# An antibody Fv against a LysR family transcriptional regulator

We began with an antibody Fv that sat across the helices, strands and a glycine-rich loop of a LysR family transcriptional regulator. Every structure and every shift in binding here came from computation, not measurement.

The target: MPSLSLRIDLDPDGRVGPGKIALLEQIEAMGSISAAARAVGMSYKRAWDLVEESNRIFGKPLVSTQAGGRRGGGAELTPAGTAVVRRYRAIEEAAGKAAALHMEALQAEIDGA

The starting design, numbered sequentially along each chain: VH: QVQLQQSGPRLVRPSQTLSLTCAISGDSISSNFVKWSWIRQSPSRGLEWLGRTSVGVSGSNYYAVSVKSRITVNPDTSRNQFTLQLNSVTPEDTALYYCARMRYFDKSDSFEIYWGQGTLVTVSS VL: QSALTQPASVSGSPGQSITISCTGTSSDIGGFNFVSWYQQHPDKAPKVLLYDVSRRPSGVSSRFSGSKSGNTASLTISGLQAEDQADYHCSSQTSDLLWVFGGGTKLTVL

Predicted structure:
């Protein structure tokens, strides 16, 4: 089955793709940047770098964190972070619907039909 | 000591709405980074996560595909509880229903889950 | 779909090691390091044994270990004891941020 992978270039200089969105989704689902990083198979430092880059692209925090005591704190998406994820997935869904017939045709070119 | 106390009916008629309540003591439903879930268990399907809610900077709800059209999970901050509403029930919704509190901690990389006591709900004429 | 497959039952003798499998897809177990295992004795709520594939909560015996390879996660119980007789459930998160369980495995200690 063919699949669509979207990368969106935003003005003035921002790129949003499946990797950043997946990380943000995992932070929301798990409440922890470190757990989210482990879930997607990246280092904690890399995950923080992606969060900071995402904040820069949109000019505001997408992730809210709180330092905790001995056990540590956690993380969750801000309203802006939630909105970014929702809009990306809506774009992905809309693009998938529009591309479905052409994607099937592309796959048929491989199969010889 | 975090404790989850469930309440609600044990018998519901087909086509009605199943409503369950999970009261929280020893913690606040508004605690940051906590996910509040409903999970059910039946002999035929085992454990089945139904949905979750969170209350914090940006609250969110997620629901299992199998029940998404019929389910609502609502926090009630004034009573420190959260509820499950499942509309249009059928006998297939007969199950032992659990509420749960889940949280990950960044520094210790630990995970906690606390379960309510369970409520057996029968859907029958 | 997204349901995880476990054997319905396994058995072993005291002192032996046994392994319970949990098979999913690239959209859950294969794609994420977010596998949990729960032990459930009769008439009790499940208790977490492992999370994030292989991590043990405080208080869980080192006799319980976990791993995954491809789309299959495994729970291994070494030095099997009578009190290990219980139901065992695996779970994972999916790419849609949902949480799914396996069908459960009844472990009998002979």
């Amino acid at each position: 089955m063919p699949s669509l992978s979207l990368r969106i270039d935003l003005d003035p200089d921002g790129r949003v793709g499946p990797g950043k969105i997946a990380l943000l989704e995992q932070i929301e689902a798990m409440g922890s940047i470190s757990a989210a990083a482990r879930a997607v198979g990246m280092s904690y430092k890399r995950a923080w770098d992606l969060v900071e880059e995402s904040n820069r692209i949109f000019g505001k925090p997408l992730v809210s964190t709180q330092a905790g005591g001995r056990r540590g704190g956690g993380a969750e998406l801000t309203p802006a972070g939630t909105a970014v994820v929702r809009r990306y997935r809506a774009i992905e869904e809309a693009a998938g619907k529009a591309a479905a017939l052409h994607m099937e045709a592309l796959q048929a070119e491989i199969d010889g039909a | 000591q975090v404790q989850l106390q469930q309440s609600g009916p044990r018998l519901v008629r087909p086509s009605q709405t199943l409503s369950l309540t999970c009261a929280i003591s020893g913690d606040s439903i508004s605690s940051n980074f906590v996910k509040w879930s409903w999970i059910r268990q039946s002999p035929s399907r085992g454990l089945e996560w139904l949905g979750r809610t969170s209350v914090g900077v940006s609250g969110s709800n997620y629901y299992a595909v199998s029940v998404k059209s019929r389910i609502t999970v609502n926090p009630d901050t004034s009573r420190n509880q959260f509820t499950l509403q499942l509309n249009s029930v059928t006998p297939e919704d007969t199950a032992l229903y659990y509420c749960a509190r889940m949280r990950y901690f960044d520094k210790s990389d630990s995970f906690e889950i606390y379960w309510g006591q369970g409520t057996l709900v029968t859907v029958s004429s | 779909q997204s349901a995880l497959t476990q054997p319905a039952s396994v058995s072993g003798s005291p002192g032996q090691s046994i392994t319970i499998s949990c098979t999913g897809t690239s959209s859950d177990i294969g794609g994420f390091n977010f596998v949990s295992w729960y032990q459930q004795h009769p008439d009790k709520a499940p208790k977490v044994l492992l999370y994030d594939v292989s991590r043990r909560p405080s208080g869980v015996s080192s006799r319980f270990s976990g791993s995954k390879s491809g789309n299959t996660a495994s729970l291994t119980i070494s030095g099997l004891q009578a009190e290990d007789q219980a139901d065992y459930h695996c779970s994972s998160q999916t790419s849609d941020l949902l949480w799914v369980f396996g069908g459960g495995t009844k472990l009998t200690v002979l």

In CDR-H3, heavy Asp106 hydrogen-bonded to target Ser32, Ile33 and Ser34, heavy Asp109 paired with target Arg38, and their neighbors gathered around target Arg71. Heavy Phe33 lay against target Gln66 and Gly73 through Glu76, while CDR-H2 reached target Glu28, Pro79 and Thr82. The light chain met helical target residues between Glu25 and Ala39.

Each variant was built on, and compared with, the best design so far: the incumbent.

## Heavy His33 and Thr60

Histidine in place of heavy Phe33, with threonine in place of heavy Ser60, was computed to be unfavorable. The phenylalanine had covered the target strand around Ala75, and the serine had hydrogen-bonded to target Glu28. Perhaps a smaller, more polar ring suited that strand less, but no reliable pose emerged to tell us.

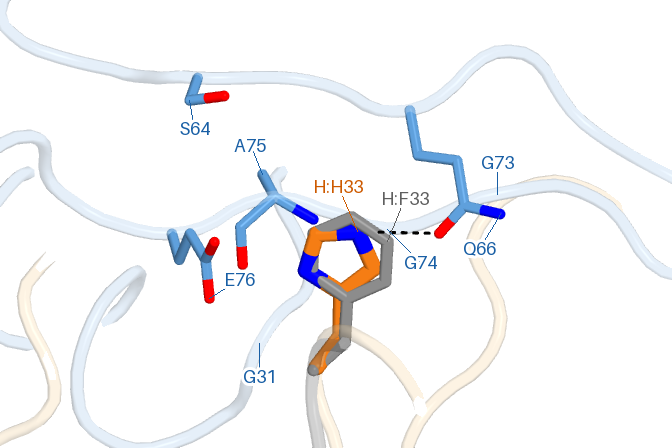
Histidine in place of heavy Phe33 near target Gln66 and Ala75, with the old side chain gray, the new one orange and target residues blue. Each close-up shows one of several predicted models, with close polar atoms joined by dashes; only those that persist from model to model count as bonds in the text.

## Heavy Leu105, light Glu33 and Arg97

Next came leucine in place of heavy Phe105, glutamate in place of light Asn33 and arginine in place of light Leu97, together computed to be unfavorable. The original residues had touched target Arg71, the Arg38–Ala39 backbone and Glu25, respectively. Arginine beside a glutamate sounds attractive, but the variant's placement was too uncertain to establish any pairing.

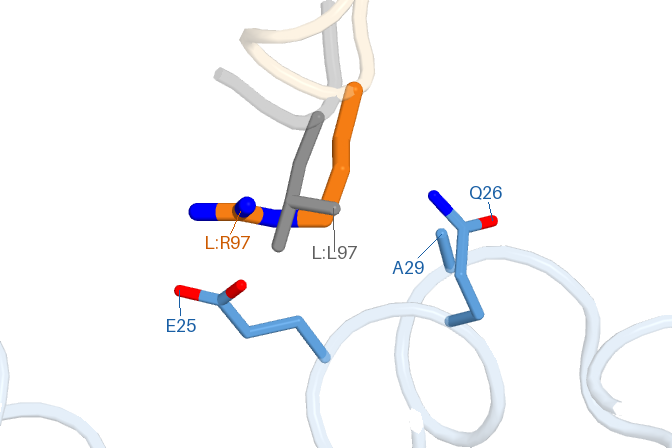
Arginine in place of light Leu97, near target Glu25, Gln26 and Ala29.

## Light Leu34

Leucine in place of light Phe34 was computed to be about neutral. Both side chains rested on target Met30, and leucine also reached target Ala39, suggesting that this hydrophobic contact needed no aromatic ring. The starting design remained the incumbent.

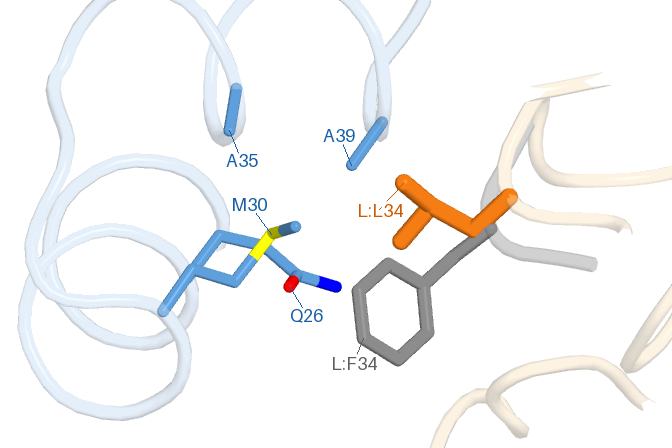
Leucine in place of light Phe34, beside target Met30 and Ala39.

## Heavy Arg35 and Gly57, light Lys55

The computed effect was also roughly neutral for arginine in place of heavy Lys35, glycine in place of heavy Val57 and lysine in place of light Arg55, so none was kept. Arginine preserved the bond to target Glu28's backbone and added a salt bridge to target Glu76, while glycine gave up valine's hold on Glu76. Lysine still left a positive charge beside target Arg38. Gains and losses may have cancelled.

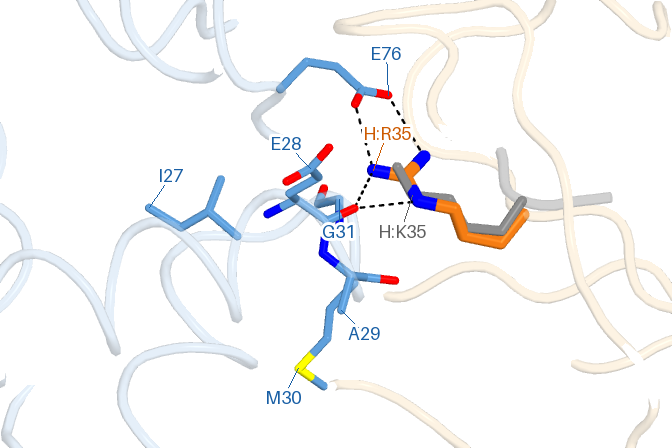
Arginine in place of heavy Lys35, with target Glu28 and Glu76.

## Heavy Arg32, light Thr52 and Glu93

Arginine in place of heavy Asn32, threonine in place of light Asp52 and glutamate in place of light Gln93 were computed to be favorable, giving us a new incumbent. In CDR-H1, arginine exchanged a hydrogen bond to target Gln66 for one to target Ser64 and a salt bridge with target Glu76. Threonine merely leaned on target Arg38, where aspartate had made a salt bridge, and glutamate lost the hydrogen bond to target Gln26. The long, positive arginine looked the likeliest contributor, though it was never tested alone.

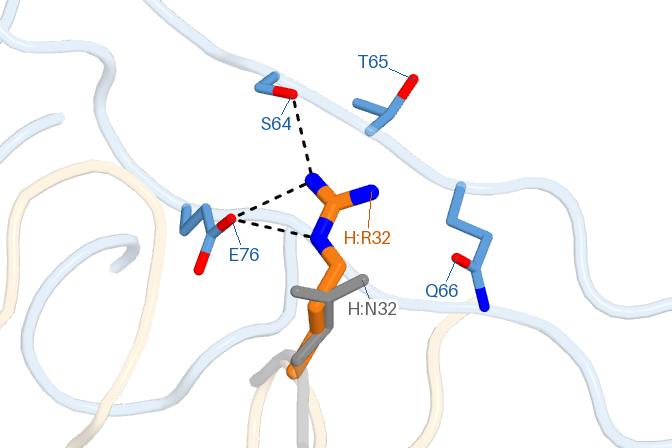
Arginine in place of heavy Asn32, near target Ser64, Gln66 and Glu76.

## Heavy Asn60 and Phe106, light Pro52

A variant with asparagine in place of heavy Ser60, phenylalanine in place of heavy Asp106 and proline in place of light Thr52 was computed to be strongly unfavorable. It had no dependable pose. The serine had only grazed target Glu28, but the aspartate had bonded to target Ser32 through Ser34, which a phenyl ring cannot do. Proline may also have distorted CDR-L2 beside target Arg38.

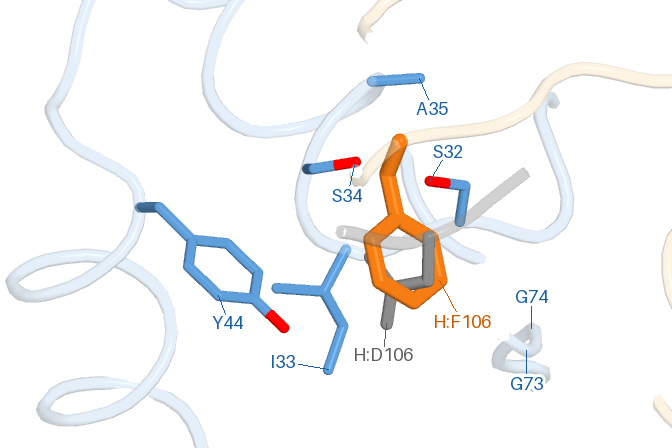
Phenylalanine in place of heavy Asp106, overlaid on the earlier pose near target Ser32 through Ser34.

## Heavy Asp112

On its own, aspartate in place of heavy Glu112 was computed to be essentially neutral and was not adopted. In the incumbent, this CDR-H3 glutamate had no lasting target contact. The shorter acid formed a salt bridge with target Arg71, and heavy Ser110 gained a hydrogen bond there, yet neither translated into a predicted benefit.

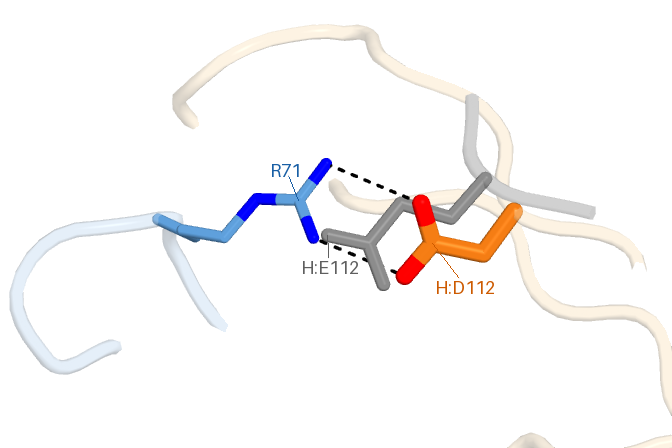
Aspartate in place of heavy Glu112, beside target Arg71.

## Heavy Tyr33, Gln103 and Tyr109

Putting tyrosine in place of heavy Phe33, glutamine in place of heavy Arg103 and tyrosine in place of heavy Asp109 was computed to be highly unfavorable. The phenylalanine had covered the strand around target Ala75, the arginine had brushed target Gly73 and Gly74, and the aspartate had paired with target Arg38. Losing that charge pair was one plausible cause, but the variant could not be placed reliably.

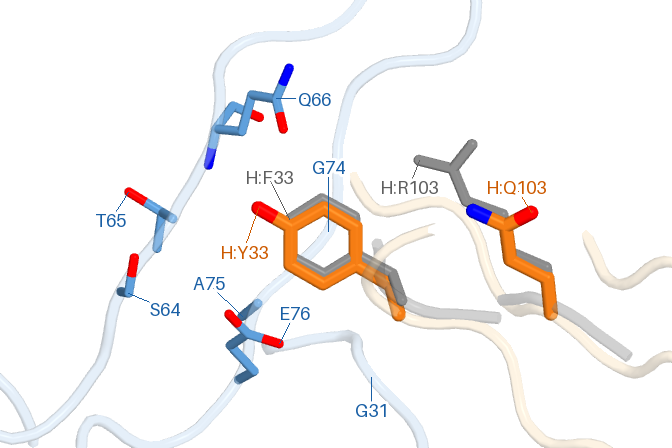
Tyrosine in place of heavy Phe33 and glutamine in place of heavy Arg103, with target Gln66 and Gly74 through Glu76.

## Heavy Gln58, Thr60 and Met113

Glutamine in place of heavy Ser58, threonine in place of heavy Ser60 and methionine in place of heavy Ile113 were computed to be favorable, and all were carried forward. Glutamine traded a hydrogen bond to target Thr82 for packing against target Pro79 and Thr82. Threonine, offering both hydroxyl and methyl, bonded to and nestled against target Glu28, which serine had only skimmed. Neither residue at heavy 113 held the target, so the CDR-H2 pair seemed the likelier source. Notice that this same threonine had belonged to an unfavorable variant earlier: a group's result need not apply to each member.

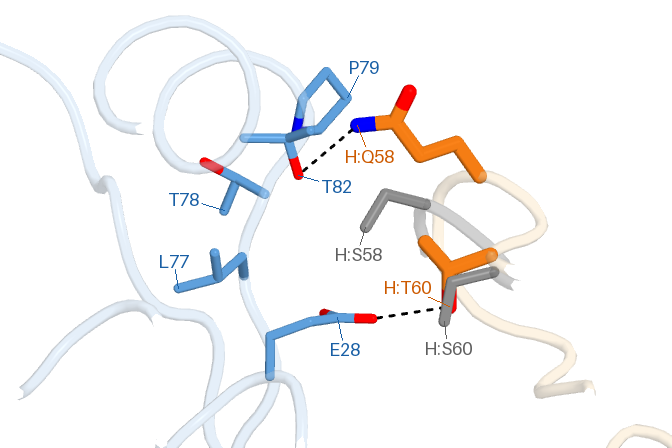
Glutamine in place of heavy Ser58 and threonine in place of heavy Ser60, with target Glu28, Pro79 and Thr82.

## Heavy Thr32, Thr35 and Val106

With threonine in place of both heavy Arg32 and heavy Lys35, and valine in place of heavy Asp106, the computed result was strongly unfavorable. No trustworthy pose remained. The charged side chains had reached target Ser64 and Glu76, the Glu28 backbone, and Ser32 through Ser34; short, uncharged replacements probably could not sustain those bonds.

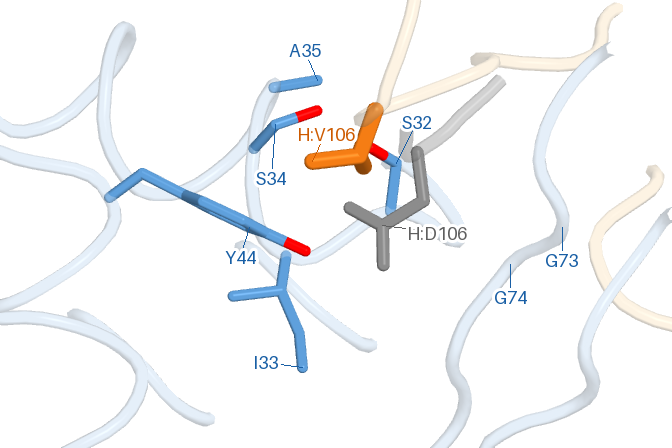
Valine in place of heavy Asp106, laid onto the earlier pose beside target Ser32 through Ser34.

## Heavy Asp112 revisited

Aspartate in place of heavy Glu112 then returned, was computed to be favorable, and joined the incumbent. Again it made the salt bridge to target Arg71 that glutamate lacked, and again heavy Ser110 bonded there. This time heavy Ser108 also gained packing and a backbone hydrogen bond with that arginine. The fuller network may explain why the same substitution fared differently in a new background.

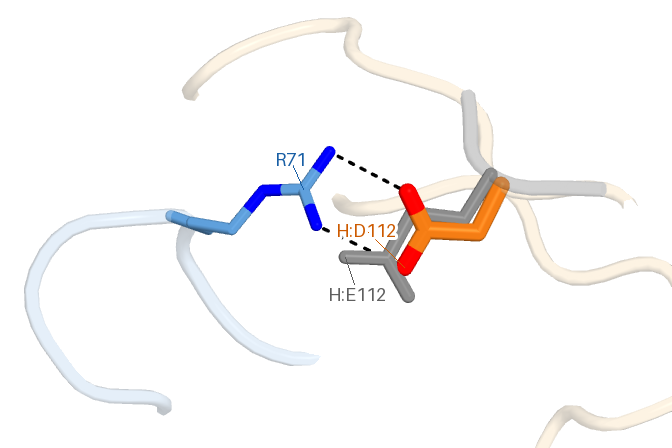
Aspartate in place of heavy Glu112, shown with target Arg71.

## Heavy Leu103

Leucine in place of heavy Arg103, with nothing else changed, was computed to be strongly unfavorable. Arginine had only grazed target Gly72 through Gly74, and leucine made no persistent contact, so the contacts did not explain a loss this large. The arginine may have helped shape CDR-H3.

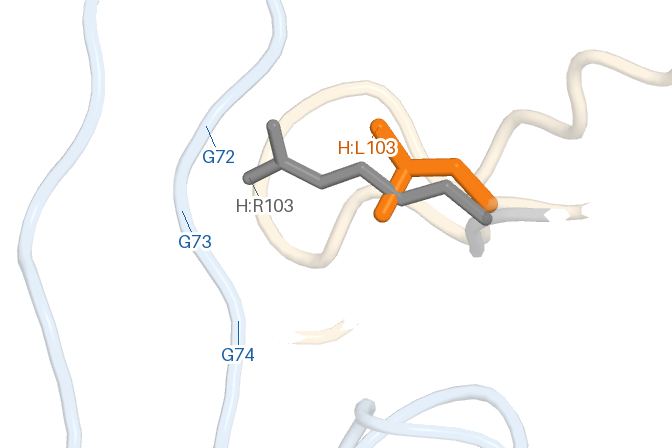
Leucine in place of heavy Arg103, near target Gly72 through Gly74.

## Heavy Gly105 and Val111

Glycine in place of heavy Phe105, paired with valine in place of heavy Phe111, was computed to be very unfavorable. The first ring had rested on target Arg71 and the second had brushed it. Glycine gained a backbone bond to target Ser32, and valine stayed clear of the target. Meanwhile, heavy Asp106 lost its bonds to the backbone of target Ile33 and Ser34, suggesting that one or both rings had helped position it.

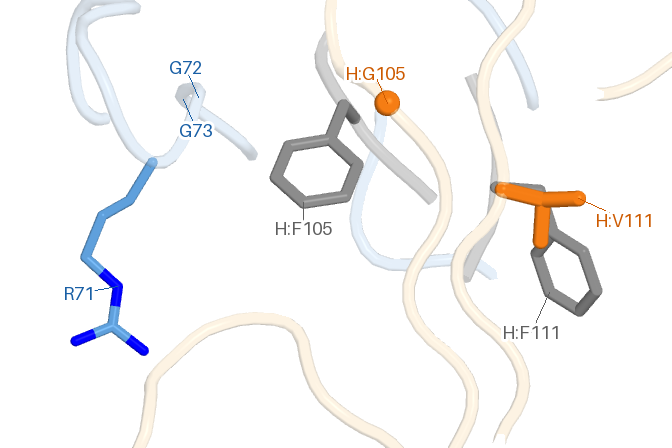
Glycine in place of heavy Phe105 and valine in place of heavy Phe111, near target Arg71 through Gly73.

## Heavy Asn58, light Asp52 and Gly97

Then came asparagine in place of heavy Gln58, aspartate in place of light Thr52 and glycine in place of light Leu97, computed to be strongly unfavorable. Asparagine kept contact with target Pro79 and added hydrogen bonds to target Leu77, Thr78 and Thr82. Aspartate replaced threonine's hydrogen bond and packing at target Arg38 with a salt bridge. Glycine surrendered leucine's packing against target Glu25 and may have loosened CDR-L3, but the contacts alone hardly accounted for the result.

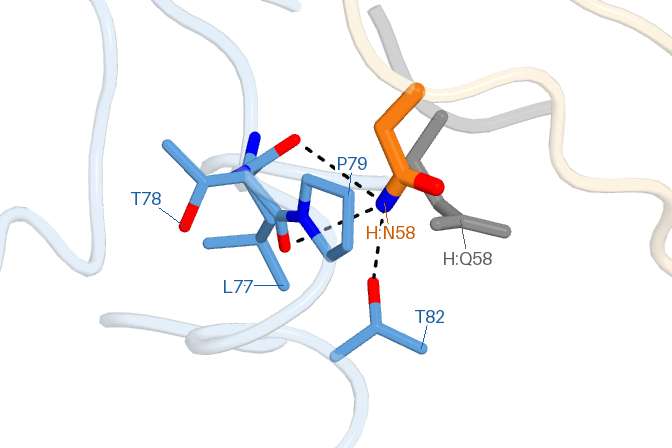
Asparagine in place of heavy Gln58, with target Leu77, Thr78, Pro79 and Thr82.

## Heavy Ser33 and Gln109

Serine in place of heavy Phe33 and glutamine in place of heavy Asp109 were together computed to be highly unfavorable. The pose was uncertain, so we could only infer the reason: serine was too small to cover the strand around target Ala75, and glutamine lacked the charge that had paired with target Arg38.

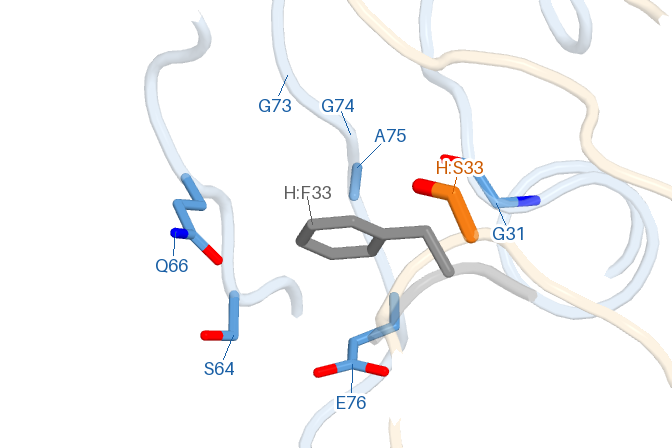
Serine in place of heavy Phe33, superimposed on the earlier pose near target Gln66, Ala75 and Glu76.

## Heavy Tyr32, Tyr105 and His106

For tyrosine in place of both heavy Arg32 and heavy Phe105, plus histidine in place of heavy Asp106, the computed outcome was strongly unfavorable. The old residues had engaged target Glu76, Arg71 and the segment around Ser34, respectively, and the new ones could not be located with confidence. Every variant lacking heavy Asp106 had now fared very poorly, though always with other substitutions present.

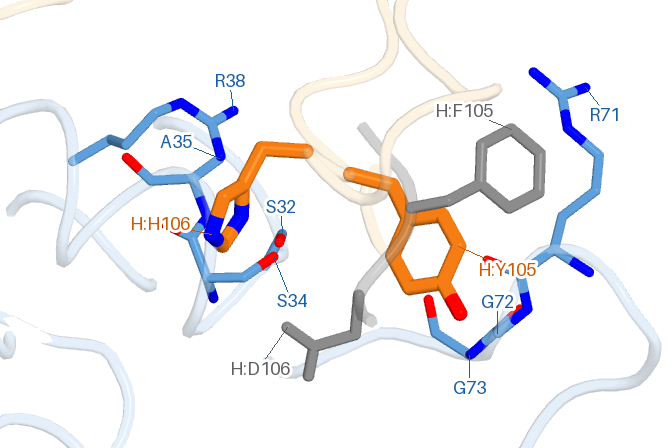
Histidine in place of heavy Asp106 and tyrosine in place of heavy Phe105, laid onto the earlier pose near target Ser32, Ser34 and Arg71.

## Heavy Arg59 and light Val29

Arginine in place of heavy Gly59, with valine in place of light Ile29, was computed to be favorable, and both were kept. Neither position held the target before or after. Next door, however, heavy Gln58 gained hydrogen bonds to target Thr82 and the backbone of target Leu77 and Thr78. Replacing a flexible glycine may have steadied CDR-H2, although a contribution from valine could not be excluded.

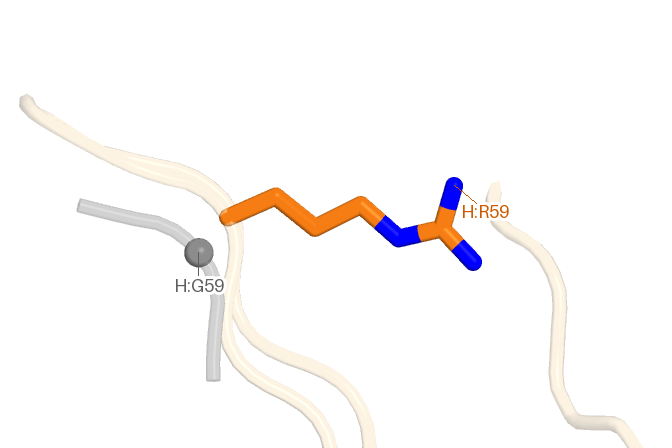
Arginine in place of heavy Gly59, with no target residue near enough to draw.

## What the predictions favored

That variant was the best overall, computed to be far more favorable than the start. It carried heavy Arg32, Gln58, Arg59, Thr60, Asp112 and Met113, with light Val29, Thr52 and Glu93.

The final design: VH: QVQLQQSGPRLVRPSQTLSLTCAISGDSISSRFVKWSWIRQSPSRGLEWLGRTSVGVQRTNYYAVSVKSRITVNPDTSRNQFTLQLNSVTPEDTALYYCARMRYFDKSDSFDMYWGQGTLVTVSS VL: QSALTQPASVSGSPGQSITISCTGTSSDVGGFNFVSWYQQHPDKAPKVLLYTVSRRPSGVSSRFSGSKSGNTASLTISGLQAEDQADYHCSSETSDLLWVFGGGTKLTVL

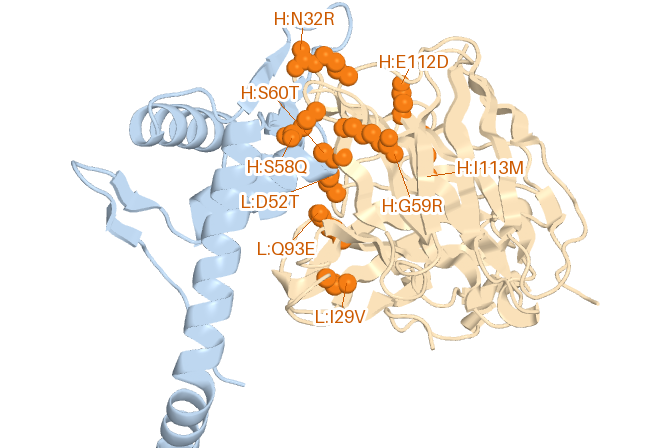
The final complex, with the target pale blue, the binder pale orange and side chains that differ from the start as orange spheres.

So what did this target want? The predictions favored short acids in CDR-H3: heavy Asp106 at target Ser32 through Ser34, heavy Asp109 opposite target Arg38 and, depending on background, heavy Asp112 opposite target Arg71. The preferred designs laid the broad ring of heavy Phe33 on the target strand, with positive heavy Arg32 reaching target Glu76. They offered polar side chains that could also pack, heavy Gln58 near target Pro79 and heavy Thr60 at target Glu28. Against target Met30, either phenylalanine or leucine served at light 34.

The predictions argued against variants that removed the acids at heavy 106 and 109 or shrank the hydrophobic side chains at heavy 33, 105 and 111 or light 97, though that evidence came from combined substitutions. They also warned against assuming that extra polar bonds would help, or that a residue with little target contact, such as heavy Arg103, was free to change.